Mutating a nanobody against a ClpX zinc finger protein

The target is a ClpX C4-type zinc finger family protein from Erwinia, possibly a single domain of it: MINSETKQWHCDFCKVSNREVARMIVARDGAAICNNCVAICMNTLIEEIQGEANLNCFSADSKQVKS

The starting nanobody, numbered sequentially along its chain, is: QVQLVESGGGLVQPGGSLRLSCAASGSIDGVSETGWYRQAPGKQRELVAHIDFRGTTYYADSVKGRFTISRDNAKNTVYLQMNSLKPEDTAVYYCNEERLRPVGDFYVRPPGNESWGQGTQVTVSS

Co-folded model of the target and the binder:
Amino acid sequence: MINSETKQWHCDFCKVSNREVARMIVARDGAAICNNCVAICMNTLIEEIQGEANLNCFSADSKQVKS
Amino acid sequence: QVQLVESGGGLVQPGGSLRLSCAASGSIDGVSETGWYRQAPGKQRELVAHIDFRGTTYYADSVKGRFTISRDNAKNTVYLQMNSLKPEDTAVYYCNEERLRPVGDFYVRPPGNESWGQGTQVTVSS
Repeated sequence: MINSETKQWHCDFCKVSNREVARMIVARDGAAICNNCVAICMNTLIEEIQGEANLNCFSADSKQVKS
Repeated sequence: QVQLVESGGGLVQPGGSLRLSCAASGSIDGVSETGWYRQAPGKQRELVAHIDFRGTTYYADSVKGRFTISRDNAKNTVYLQMNSLKPEDTAVYYCNEERLRPVGDFYVRPPGNESWGQGTQVTVSS
């Protein structure tokens, strides 16, 4: 989101300005996310997916179907 | 590297008008965001008007209704139309530009490289 006073882009996740981060990704509608929050979001999804995969491994019967 | 050249400043009587131009050249890829700033003697530089890459405009309260920022992408030039000028508008006016790089569906603002013009003097005096 662009700040109305400074006209600098701020990350909508962590609220830091583009001057405090290496990269800011901006959408046409004005949403913004910084490179640090992109990395955090990626790790969050990886952990969620790995947690689901580990639960499926404990339920191995559902994955051992052979045709 | 982007090079910015301001023009259109000068001496004008109160109530008069001037049109400032900020022409960009060099590595002008991507989309631009441009601000006009001014600095009067003994004062800090202040943002006067801004146009972002979407075309959304901003004006400082002191100039609302009198100044208009616009962009001509074909000429890589941003204008500041200044009407109803007052002695308080006397300052050196600078343009500032940052560029965003389109990547897929989004725009990336890289670190650091603002471009500034050298400034153009505006003097409003009887």

All structures and binding outcomes here come from computational prediction, not measurement.

The first candidate changes Arg109 to Gly in CDR3. The arginine hydrogen-bonds to target Gln8, rests against target Asn18 and pairs its backbone with target Met24. Predicted affinity is essentially unchanged, and the starting design remains the template. Glycine keeps the backbone bond, suggesting that the arginine side chain adds little.

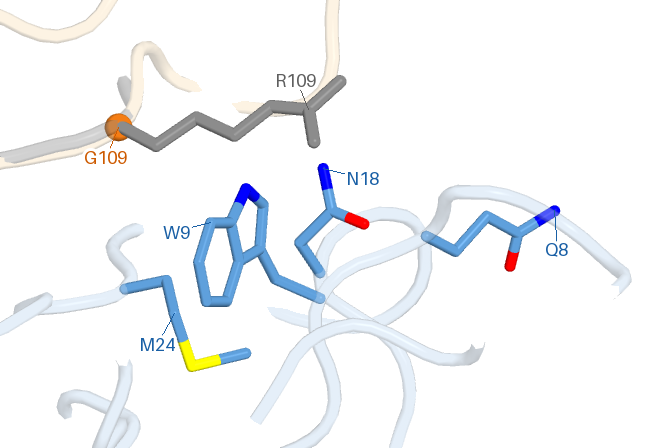
Arg109 to Gly near target Gln8, Asn18 and Met24, with the old side chain gray, the new one orange and target residues blue. Here and below, any dashes link polar atoms that lie close in one sampled model; the text goes by what most predictions agree on, which may be fewer bonds.

The next candidate combines Asp52 to Thr, Tyr107 to Met, Val108 to Lys and Arg109 to Val. Asp52, in CDR2, grazes target Ile2. In CDR3, Tyr107 bonds to target Val26 and Arg28, and Val108 lies against target Arg23. The set is predicted to bind much worse. No reliable pose emerges, so the cause cannot be traced.

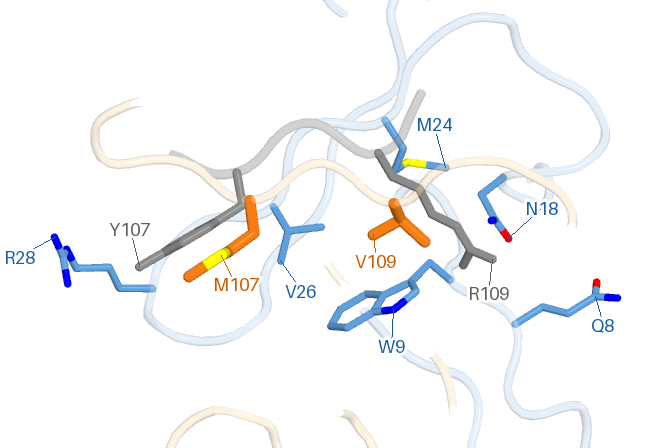
Arg109 to Val and Tyr107 to Met, with target Asn18, Met24, Val26 and Arg28.

Tyr107 to His alters a residue that pairs backbones with target Val26 while its side chain packs against and hydrogen-bonds to target Arg28. This is expected to reduce affinity. Histidine keeps only the backbone bond, so the lost Arg28 contacts may be responsible.

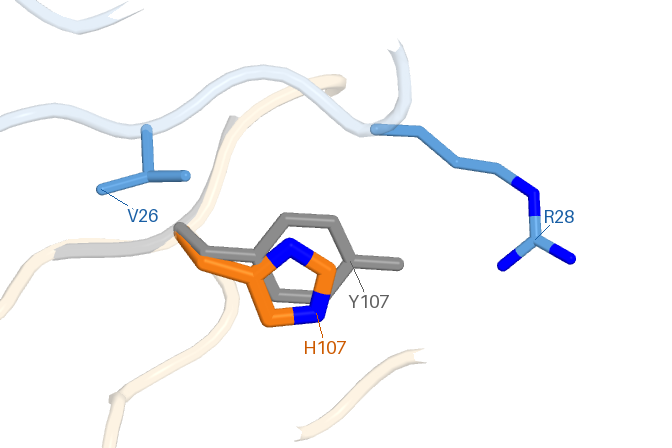
Tyr107 to His beside target Val26 and Arg28.

Pro111 to Ala replaces a CDR3 residue resting on target Arg23. The mutation is computed to be favorable and enters the template. Alanine touches target Ala22 and forms a backbone hydrogen bond with it. Proline lacks an amide hydrogen and restricts the chain, so removing it probably lets the loop pair further along the target.

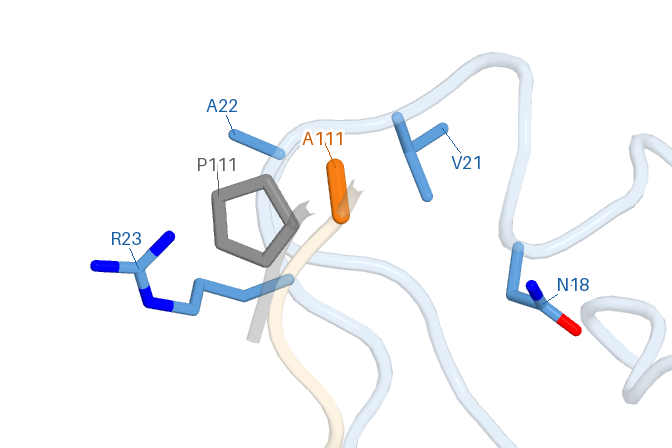
Pro111 to Ala near target Ala22 and Arg23.

Tyr58 to Arg changes a CDR2 residue that lies against target Lys7. The candidate is predicted to bind worse. Arginine gains a hydrogen bond to the backbone of target Ser4, but its positive charge sits close to Lys7, and repulsion likely outweighs the gain.

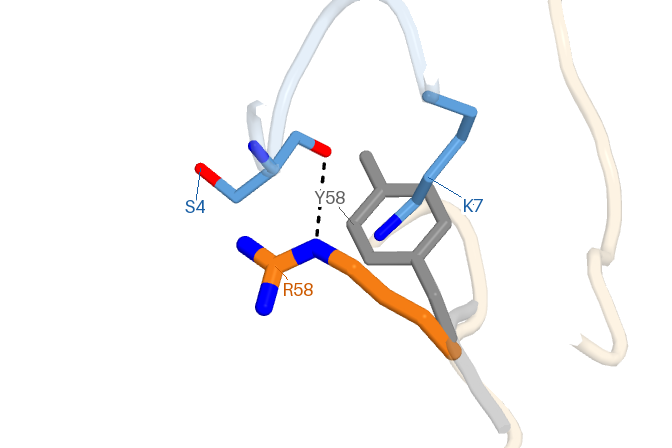
Tyr58 to Arg with target Ser4 and Lys7.

Another candidate joins His50 to Asp, Phe53 to Ile and Arg54 to Gln in CDR2 with Arg109 to Thr. His50 touches target Lys7, Phe53 covers target Trp9, Val26 and Arg28, Arg54 meets target Arg28, and Arg109 contacts target Asn18 and Met24. Together they are predicted to weaken binding greatly. Asp50 forms a salt bridge with Lys7, but Ile53 hardly reaches Trp9, and the nanobody's Glu33 loses that tryptophan too. Uncovering Trp9 is a plausible cost, though no mutation is isolated.

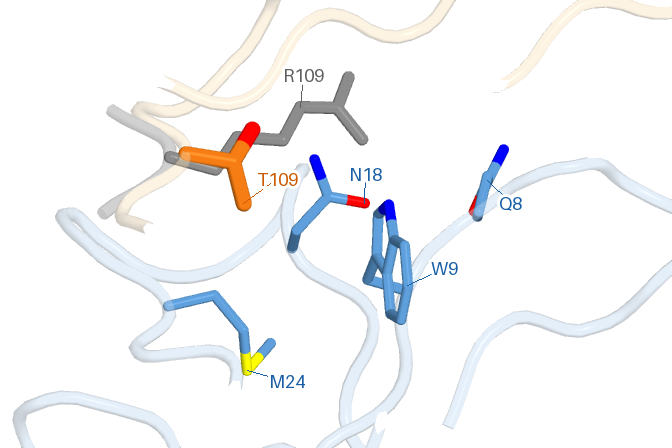
Arg109 to Thr near target Trp9, Asn18 and Met24.

Arg109 to Phe revisits the residue that touches target Asn18 and pairs with target Met24. It is expected to enhance affinity and is carried forward. The backbone bond stays, and the ring packs against target Trp9, Asn18, Met24 and Val26. The nanobody's Arg54 also gains contact with Trp9. An aromatic ring seems to exploit a largely hydrophobic patch that neither arginine nor glycine fills.

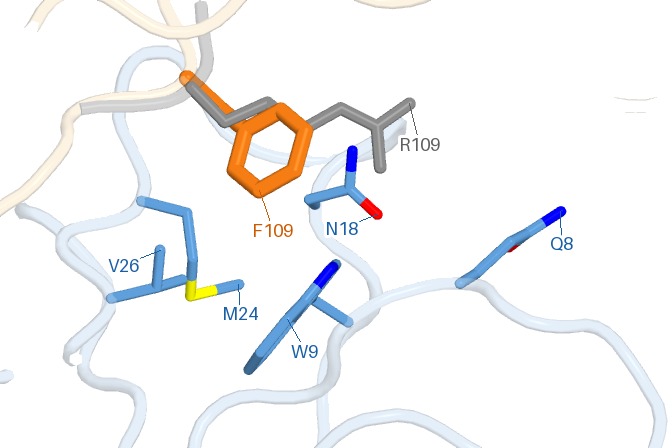
Arg109 to Phe among target Trp9, Asn18, Met24 and Val26.

His50 to Asn, Asp52 to Asn, Tyr107 to Leu and Val108 to Ile come together. The old residues touch, in order, target Lys7, Ile2 (faintly), Val26 with Arg28, and Arg23. The combination is computed to be strongly unfavorable. Leu107 packs on Val26 instead of Arg28, Ile108 makes only glancing contacts, and the nanobody's Glu98 loses its salt bridge to target Arg19. The penalty may be spread over several sites.

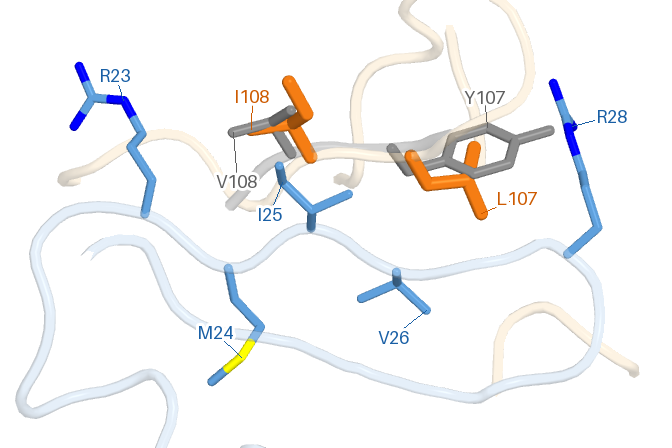
Tyr107 to Leu and Val108 to Ile along target Arg23 through Val26 and Arg28.

Glu98 to Asp shortens a CDR3 side chain that hydrogen-bonds to target Asn18 and forms a salt bridge with target Arg19. The change is computed to be about neutral, and the template keeps glutamate. Aspartate holds only the salt bridge, hinting that the Asn18 bond is dispensable.

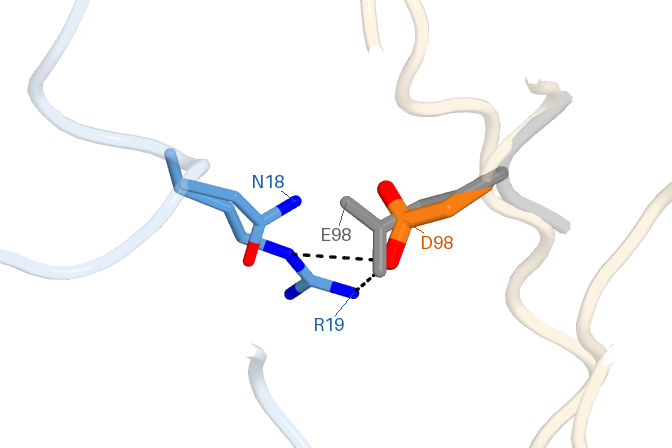
Glu98 to Asp beside target Asn18 and Arg19.

The next set is Glu33 to Asp, Tyr58 to Asp, Tyr107 to Gly and Ala111 to Ile. Glu33, in CDR1, packs against and hydrogen-bonds to target Trp9. Tyr58 touches target Lys7, Tyr107 target Val26 and Arg28, and Ala111 target Ala22. This candidate is predicted to bind better and becomes the template. Asp33 keeps the hydrogen bond, Gly107 keeps the backbone pairing, and Asp58 adds a salt bridge with Lys7. Ile111 retains its backbone bond and spreads over target Arg19, Val21 and Ala22. Complementary charge and extra packing are plausible contributors, but the credit belongs to the group.

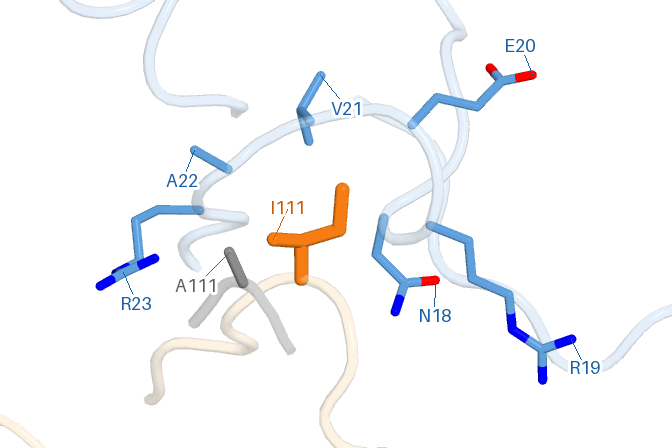
Ala111 to Ile near target Arg19, Val21 and Ala22.

Phe53 to Leu, Gly107 to Ser, Phe109 to Leu and Ile111 to Thr follow. Both phenylalanines lie against target Trp9 and Val26, Gly107 pairs with Val26, and Ile111 covers target Arg19, Val21 and Ala22. The set is expected to reduce affinity sharply. The backbone bonds survive, but neither leucine reaches Val26, and Thr111 packs only on Ala22. Backbone pairing apparently cannot make up for thinner packing.

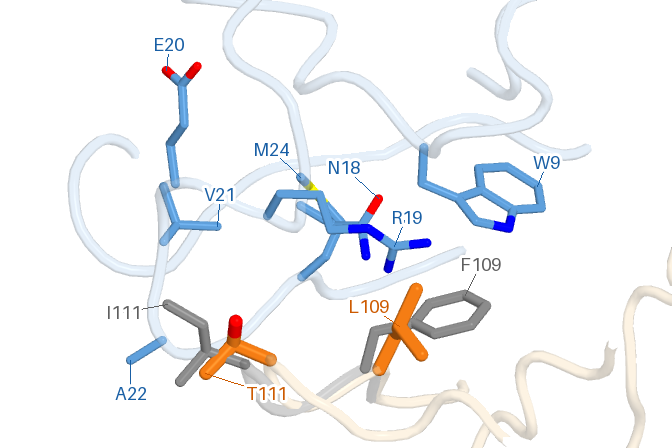
Ile111 to Thr and Phe109 to Leu, with target Trp9, Arg19, Val21, Ala22 and Met24.

Another candidate carries His50 to Asp, Phe53 to Trp, Phe109 to Val and Ile111 to Leu. These positions contact target Lys7, the Trp9 and Val26 patch, and the loop around Ala22. It is predicted to bind far worse. The model cannot place it with confidence, leaving no contacts to explain why.

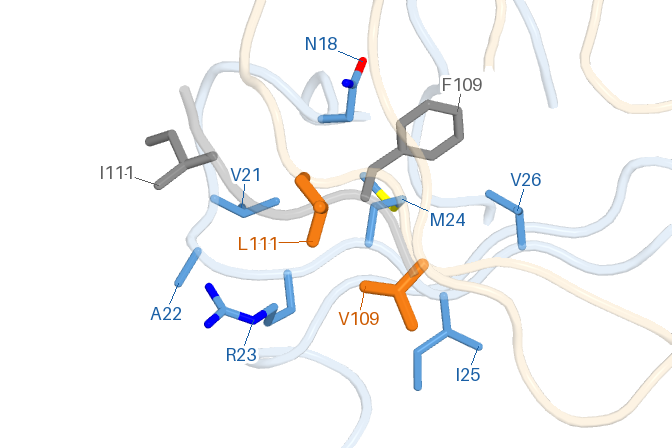
Phe109 to Val and Ile111 to Leu, overlaid on the template's pose near target Ala22, Met24 and Val26.

Gly107 to Leu adds a side chain where the template has only a backbone bond to target Val26. This is predicted to weaken binding substantially. Leucine keeps the bond and touches target Arg28, while the nanobody's Arg54 loses its hold on Arg28 and target Trp9. Leucine may displace that arginine, although size alone is not the rule, since tyrosine outperformed histidine here on an earlier template.

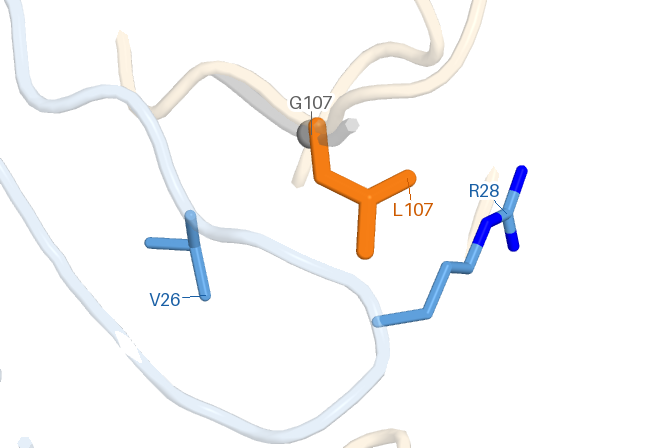
Gly107 to Leu beside target Val26 and Arg28.

Phe106 to Leu alters a CDR3 residue lying across target Ile25, Val26 and Ala27. The mutation is computed to be highly unfavorable. Leucine only brushes the target, so this strand probably needs the broad, flat ring.

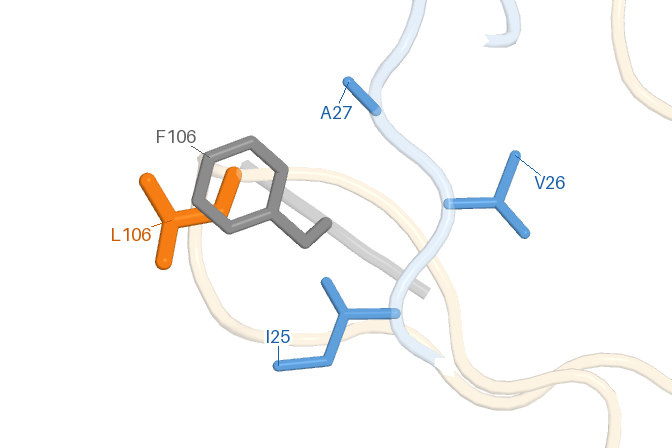
Phe106 to Leu at target Ile25, Val26 and Ala27.

Phe53 to Asn, Leu100 to Ile, Gly107 to Val and Phe109 to Ser all involve neighbors of target Val26. Leu100, in CDR3, only skims it, Gly107 pairs with it, and both rings also cover target Trp9. Expected affinity falls steeply. Asn53 and Ile100 make no lasting contact, Val107 packs on Val26, and Ser109 hydrogen-bonds to target Asn18. The nanobody's Asp33 and Arg54 also lose Trp9, suggesting that small polar groups cannot hold this patch.

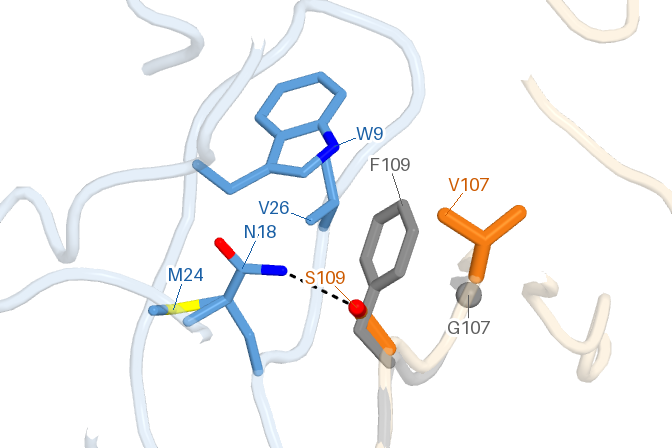
Phe109 to Ser and Gly107 to Val, with target Trp9, Asn18, Met24 and Val26.

Phe53 to Asp, made alone, replaces the CDR2 ring on target Trp9 and Val26. It is predicted to bind much worse, and no dependable pose is found. A likely reason is that a short, charged side chain is a poor partner for a hydrophobic surface.

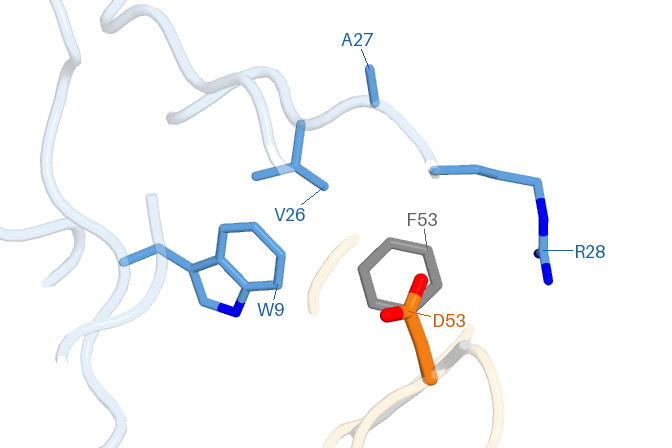
Phe53 to Asp, overlaid on the template's pose near target Trp9 and Val26.

Arg54 to Tyr changes a CDR2 residue that packs against target Trp9 and Arg28 and hydrogen-bonds to the Arg28 backbone. This is expected to reduce affinity. Tyrosine keeps the Arg28 contacts but trades Trp9 for target Ala27, which may be the less valuable partner.

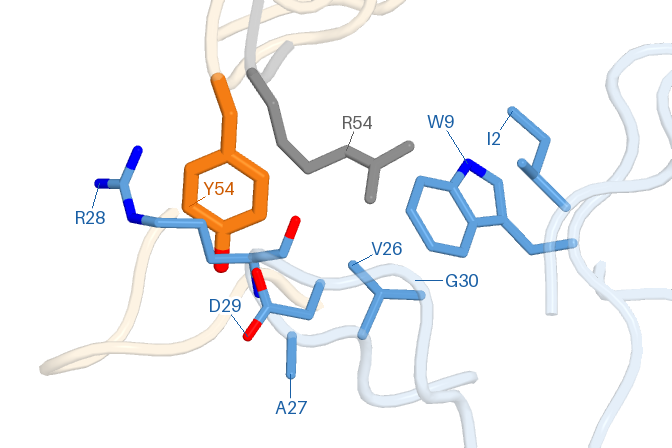
Arg54 to Tyr near target Trp9, Ala27 and Arg28.

The best design carries Glu33 to Asp, Tyr58 to Asp, Tyr107 to Gly, Arg109 to Phe and Pro111 to Ile. It has a confidently modelled interface and is predicted to bind far better than the start. Its sequence is: QVQLVESGGGLVQPGGSLRLSCAASGSIDGVSDTGWYRQAPGKQRELVAHIDFRGTTDYADSVKGRFTISRDNAKNTVYLQMNSLKPEDTAVYYCNEERLRPVGDFGVFPIGNESWGQGTQVTVSS

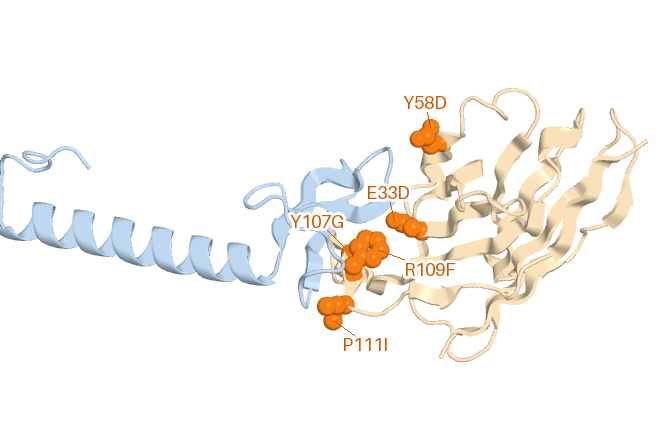
The final complex, with the target pale blue, the nanobody pale orange and the mutated side chains as orange spheres.

For this target, the predictions favor a CDR3 whose backbone at 107, 109 and 111 pairs with target Val26, Met24 and Ala22. They favor phenylalanine at nanobody positions 53 and 109 over target Trp9 and Val26, and at 106 across target Ile25 to Ala27. Arg54 suits the space between target Trp9 and Arg28. An acid at 98 complements target Arg19, while Asp33, Asp58 facing target Lys7, Gly107 and the hydrophobic Ile111 are supported as a set. The predictions argue against proline at 111, positive charge at 58, leucine or histidine at 107, and smaller or polar replacements for the three phenylalanines.